# Designing a minibinder against a bacterial SEFIR domain-containing protein

Our target is a SEFIR domain-containing protein from bacteria.

Target sequence: MNDKNNSNENPKLFISYSWSSPDHEEWVLNLAEELVAAGVNVILDKWDLKEGNDAYAFMEKMVTDPDINKVILICDKEYAEKADDRSGGVGTETQIISQEIYEEVDQNKFVGIVKERDEDGKAYLPTYYKSRIYIDLSDEEEYAKNFERLVRWIYDKPLHIKPPIGEKPYL

Starting minibinder: MEKEKIARLKRRLERTFKLLKYILREVLSPEEFEKSVAEIKELMSKPTSVEEYEALNPILREFFAAALKLLQEREERR

Predicted starting complex, target first:
């Protein structure tokens, strides 16, 4: 009964990303290691996908797994293009994510991470995510600040919390 | 190539240091912050080989994890 318990204290996070280039994969791995240092229980294909297993089945399982608290979508050019190419597929990772985002106005499981912008400064984002607030990690000068925003989102501890309404004094 | 690997390791170390500085600024007094940053910069100036850079990276990550713990503890007391 209690075999899976311990994830309650460390949020379990899946990183969805494209194998766009060796440099991109290293960037994602470094981000994953930074999140582990922040106490996040990160699930990453390089750590958790065993040889011989189907990568697509793994990704689909992760985005549907109720034990996964949070999913970040590493949005570079290839990720956004592949997501849009696959949007019509039944049961694919993209279809599952888009359905959850479209069905839940106030969903709190998925966030887009902007890794790359085009030459006009426009973020690469899947179509299903374009109207949603994202976290921008594409700018090295803002990376540390936005990394903290990411960690706070993962822990559900936003930087700007409405203060509690004070108790009425007793006289 | 060793030169390229050193360059990548150095960039990785600098990124960890930027994260560490950002958090330390939140948890330390200005005087403590400047002292800590200077000490870490001195430590980062010493590596000259792949092995030395590789050894330093986990040390900085442990400093980063410790700094995040301090930040979390401060916010829980608010």

Nothing here has been tested at the bench, so every structure and every effect on binding is a model's prediction.

## 1. Y22H

We begin with Y22H, in the binder's first helix, and predicted affinity is much higher. The starting design has no reliable placement on the target. With histidine here, the binder settles: H22 rests against the target's A144 and K145 and forms a hydrogen bond with its E148.

Histidine keeps a flat ring but brings its polar atoms closer to the backbone, which may suit the distance to E148. This candidate becomes our reference, the design to beat.

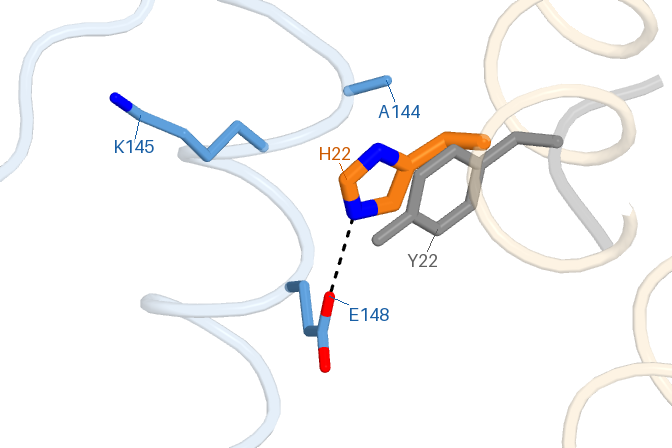
Y22H beside target A144, K145 and E148, with the old side chain in gray, the new one in orange and the target's residues in blue. In every panel, a dashed line is a polar contact in that particular model; the text goes by what most predictions agree on, which may be fewer bonds.

## 2. A65N

Now take A65N, in the third helix. This candidate is predicted to bind much worse. The alanine only grazes the target's A37, and with asparagine the model can no longer place the binder reliably. Asparagine is larger, more polar and less at home in a helix, and any of those could be the trouble. We keep A65.

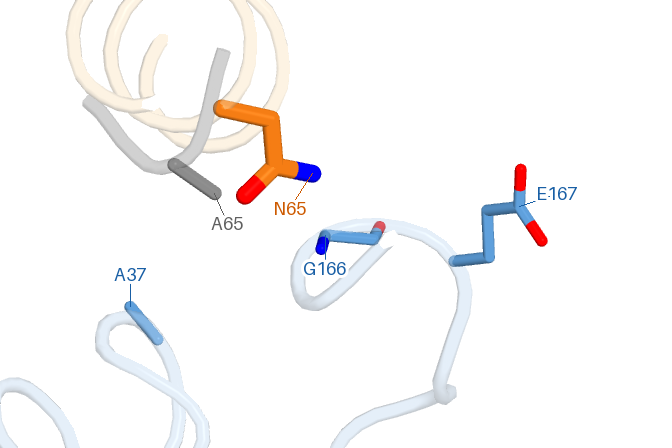
A65N, with the candidate laid onto the reference pose, near target A37, G166 and E167.

## 3. Q72G

Further along that helix comes Q72G, which leaves predicted affinity about the same. The glutamine lies against the target's H160. Glycine has no side chain to offer, so that contact goes, and the binder shifts its position. Apparently the H160 contact is dispensable, but with nothing gained, the reference stands.

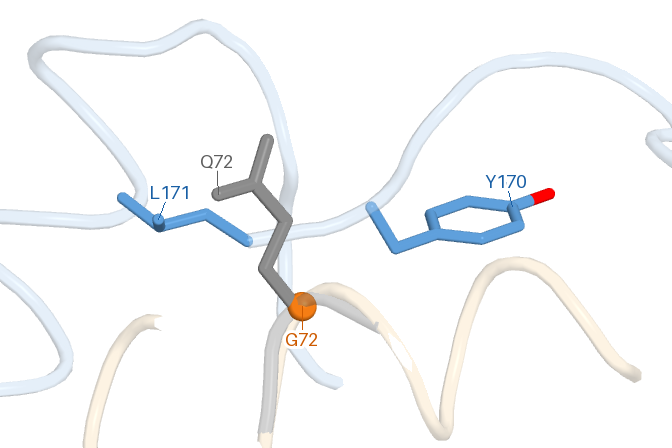
Q72G, with the old binder laid onto the new pose, near target Y170 and L171.

## 4. L19F

Back in the first helix, we have L19F, and predicted affinity is much lower. Look at what surrounds the leucine: the target's E34, Y143, A144 and F147. With phenylalanine, there is no longer a dependable pose. Both side chains are hydrophobic, so the likely problem is shape, with a broad, rigid ring failing to fit where leucine does. L19 stays.

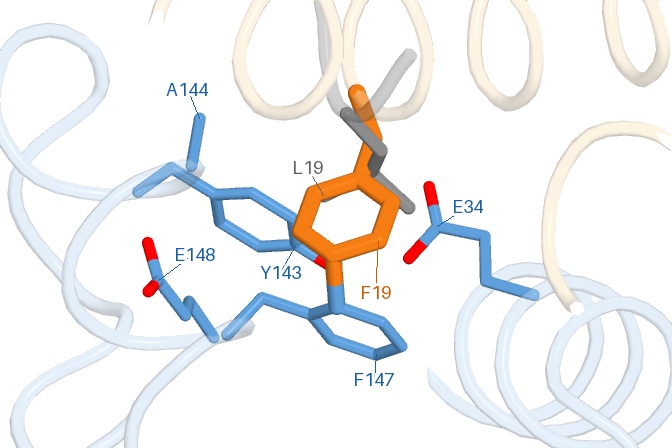
L19F among target E34, Y143, A144, F147 and E148.

## 5. L71K

With L71K, in the third helix, the binder is predicted to bind worse. Leucine makes only glancing contact with the target's E148, R152 and L159. Lysine forms a salt bridge with E148, but it also brings its positive charge close to R152.

That repulsion, along with the cost of giving up a hydrophobic side chain, may outweigh the new pairing. When you add a charge, check all its neighbours. We retain the leucine.

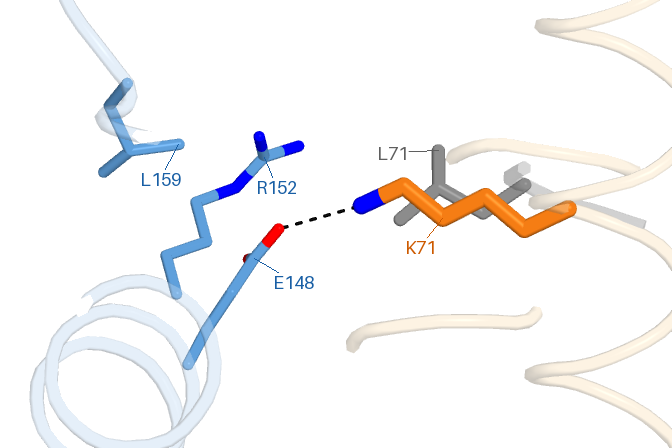
L71K near target E148, R152 and L159.

## 6. R15I

Next is R15I, in the first helix, where predicted affinity comes out much lower. Consider how much this arginine does. It forms a salt bridge with the target's E34, makes hydrogen bonds to Y143 and the backbone of W27, and lies against those same residues.

Isoleucine is shorter and cannot make those polar interactions, which plausibly explains why the binder loses any well-defined placement. R15 remains.

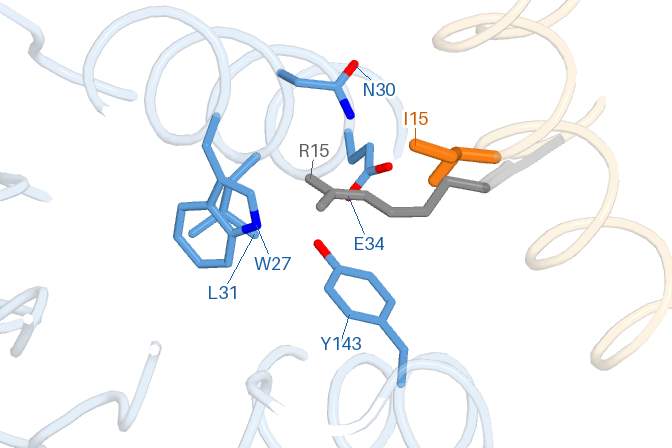
R15I among target W27, N30, L31, E34 and Y143.

## 7. R15L

At the same position, R15L is predicted to bind much worse than the reference. Again the arginine's network around the target's W27, E34 and Y143 gives way to an uncertain pose.

Leucine sits more comfortably in a helix than isoleucine, so this comparison is useful. It suggests that the loss comes from removing arginine's reach, charge and hydrogen bonds, more than from the shape of the replacement. We keep the arginine.

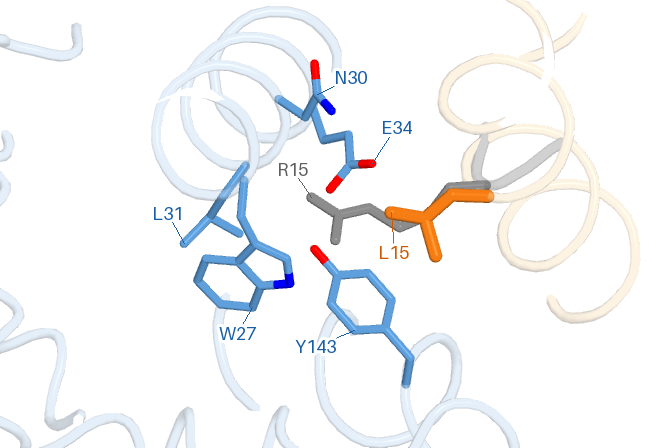
R15L, with the candidate laid onto the reference pose, among target W27, N30, L31, E34 and Y143.

## 8. E26K

The change E26K reverses a charge in the binder's first helix, and predicted affinity is higher. The glutamate has no lasting contact with the target. Lysine forms a salt bridge with the target's E148, the residue that also partners binder H22, and the pose shifts.

Like the lysine at 71, this one comes near the target's R152. Here, though, we are replacing an acid that may itself have been repelled by E148, so the trade is probably more favorable. This candidate, carrying H22 and K26, is the new reference.

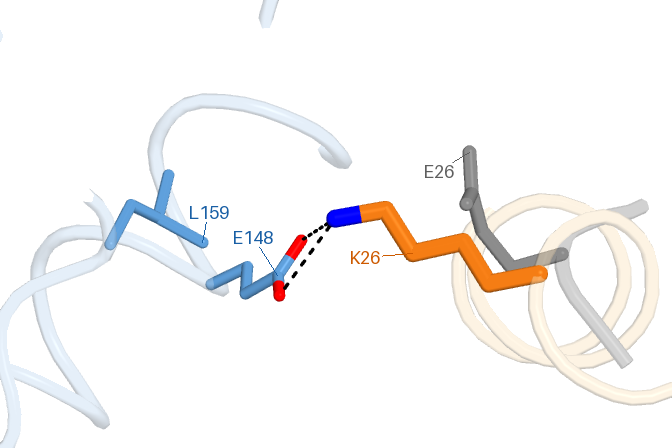
Binder change E26K near target E148 and L159.

## 9. L19I

We turn to L19I, which is predicted to bind much worse. Isoleucine touches the same target residues as leucine: E34, Y143, A144 and F147. But the binder moves. Its F64 picks up the target's A37, while its R61 loses both packing and a salt bridge with the target's E33.

Isoleucine branches closer to the backbone, and that may be enough to seat the helices differently. The same neighbours need not mean the same fit, and we stay with leucine.

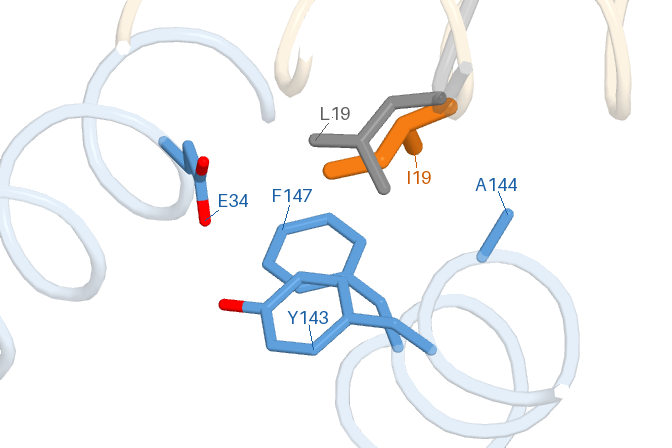
L19I among target E34, Y143, A144 and F147.

## 10. K26T

For K26T, predicted affinity is lower. Threonine is short and uncharged, and it makes no sustained contact with the target, so the salt bridge to E148 disappears. Binder R15 gains packing against the target's W27, evidently without making up the difference.

Threonine also removes the close approach of a like charge to R152, and still loses. That suggests the lysine's salt bridge is worth its price, and K26 is retained.

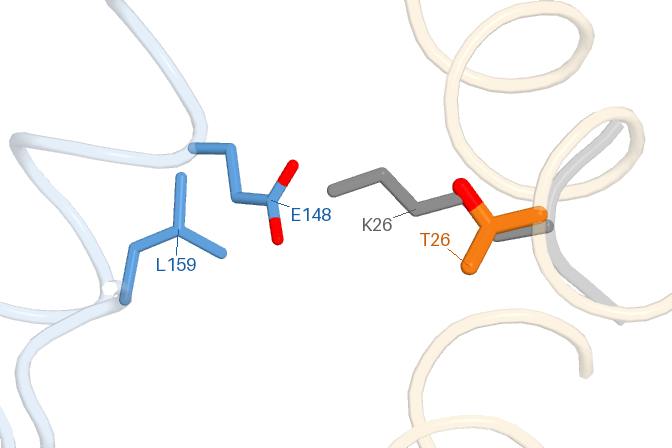
K26T near target E148 and L159.

## 11. R8P

Near the start of the first helix, R8P leaves predicted affinity essentially unchanged. R8 forms a salt bridge with the target's own E26, and proline gives it up. The pose shifts, however, and binder R12 takes over the pairing with that glutamate.

You might expect a proline in a helix to be costly. Its position near the end, and the substitute salt bridge, may soften the effect. The reference keeps R8.

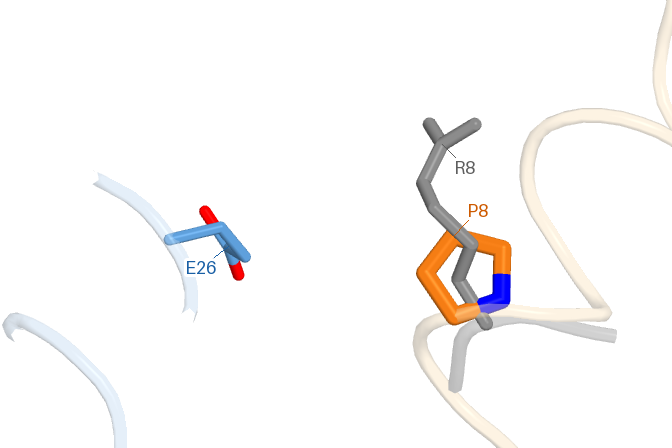
R8P near target E26.

## 12. R61Y

Over in the third helix we have R61Y, and this candidate is predicted to bind better. The arginine rests against the target's E33 and A37, with a salt bridge to E33. Tyrosine gives up the salt bridge, keeps both neighbours and extends the packing to E34.

A broad ring can cover the alanine and the nonpolar stems of the glutamates, which may be worth more than an exposed charge pair. Y61 joins H22 and K26 in the new reference.

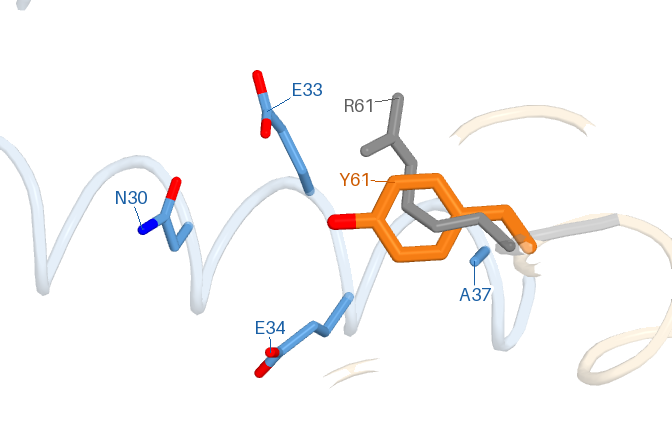
R61Y beside target N30, E33, E34 and A37.

## 13. A65V

One helical turn along is A65V, and predicted affinity is much lower. Where alanine just brushes the target's A37, valine makes fuller contact with it, so the contacts alone do not explain the loss.

Think back to asparagine at this position. Both replacements are bigger than alanine and less favorable in a helix. A reasonable inference is that this spot needs a small helix former, and A65 stays.

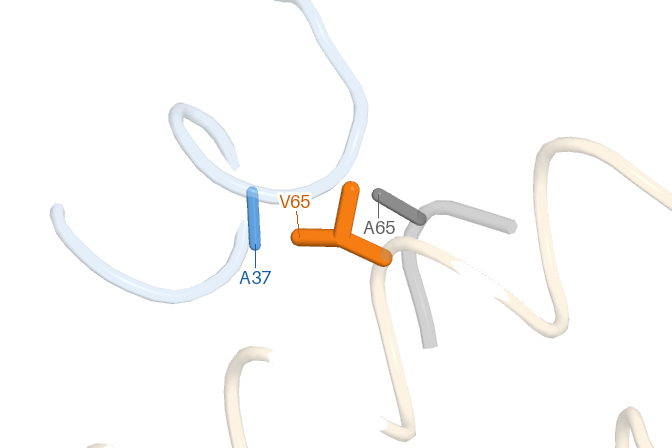
A65V beside target A37.

## 14. L19F

Now L19F is made on the reference that carries K26 and Y61, and it is predicted to bind much worse. This time we have a pose to inspect. The ring keeps the target's A144 and F147 and reaches E148, but loses leucine's contacts with E34 and Y143. Binder F64 also gains contact with the target's A37.

The ring seems unable to fill the space as leucine does. With the same outcome in both backgrounds, we keep L19.

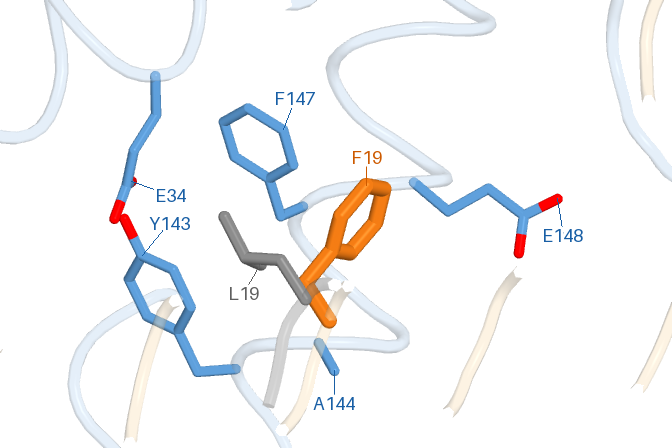
L19F on the reference carrying K26 and Y61, among target E34, Y143, A144, F147 and E148.

## 15. P47L

The change P47L falls in a binder loop, and predicted affinity hardly moves. Neither proline nor leucine has a persistent contact with the target. Elsewhere, binder R8 gains packing against the target's E26, with no evident benefit. This is what we might expect of a position away from the interface, and the reference is unchanged.

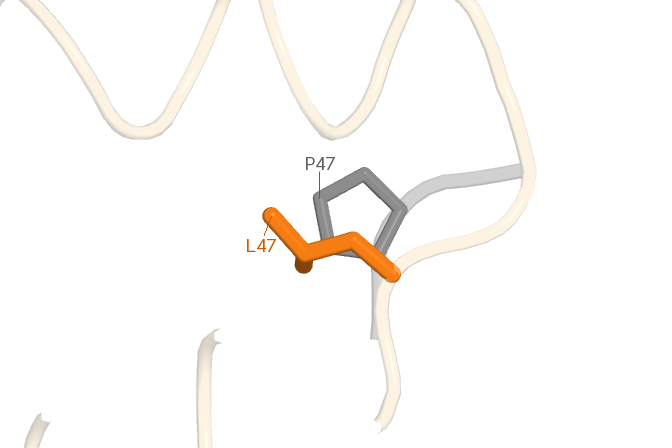
P47L, with no target residue close enough to be drawn.

## 16. F64Y

With F64Y, in the third helix, the binder is predicted to bind about as well as before. Phenylalanine sits against the target's F147, and so does tyrosine. The shared aromatic ring probably does the work, while the added hydroxyl finds no steady hydrogen bond to the target. We carry on with F64.

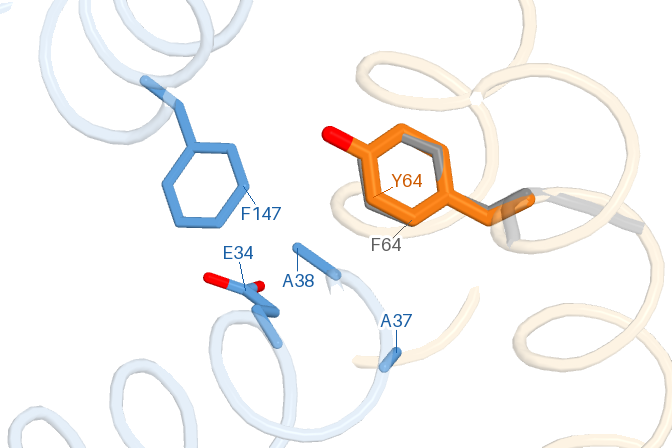
F64Y near target E34, A37, A38 and F147.

## 17. R8K

The change R8K, early in the first helix, makes no real difference to predicted affinity. In this reference, the arginine only skims the target's E26, whereas lysine forms salt bridges with both D23 and E26.

Why no gain? Charge pairs at an exposed edge compete with water and may contribute little, which also fits the tolerance of proline here. R8 stays.

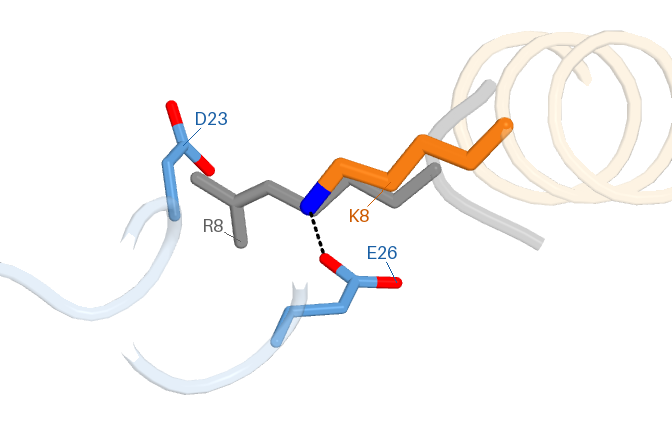
R8K near target D23 and E26.

## What this target wants from a binder

The best design overall carries Y22H, E26K and R61Y. It has a confidently modelled interface and is predicted to bind much better than the starting design.

Final sequence: MEKEKIARLKRRLERTFKLLKHILRKVLSPEEFEKSVAEIKELMSKPTSVEEYEALNPILYEFFAAALKLLQEREERR

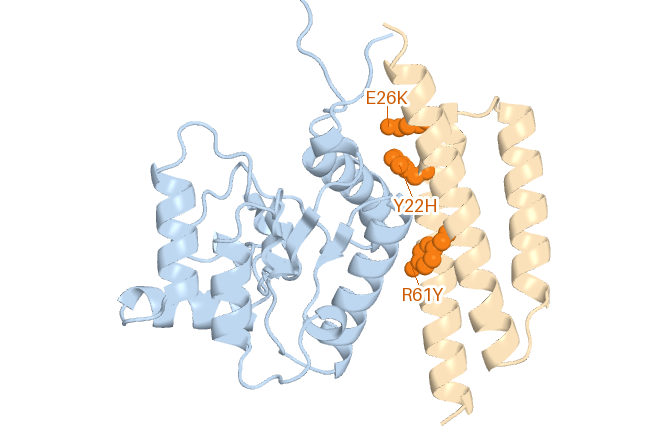
The whole final complex, with the target in pale blue, the binder in pale orange and the side chains that differ from the start as orange spheres.

The predictions favor a binder that lays its first and third helices across the target's helical surface, around E33 to A38 and Y143 to R152. At the centre, they favor leucine at binder position 19, fitted among the target's E34, Y143, A144 and F147. On one side, binder R15 supplies a long, positive side chain for the target's E34 and Y143. On the other, binder H22 and K26 meet the target's E148 with a hydrogen bond and a salt bridge.

In the third helix, the predictions favor tyrosine at 61 over the target's E33, E34 and A37, and a small alanine at 65. Either phenylalanine or tyrosine serves at 64, against the target's F147. Binder R12 pairs with target E33, L68 rests on A38, and E75 pairs with R152, although no candidate tests those positions. Binder positions 8, 47 and 72 tolerate the changes tried.

What should you avoid? The predictions disfavor reshaping L19, even to its isomer, replacing R15 with a hydrophobic residue, enlarging A65, removing the positive charge at 26, or putting lysine at 71 beside the target's R152. Above all, they favor side chains that suit the local shape and charge, since an added contact alone does not ensure higher predicted affinity.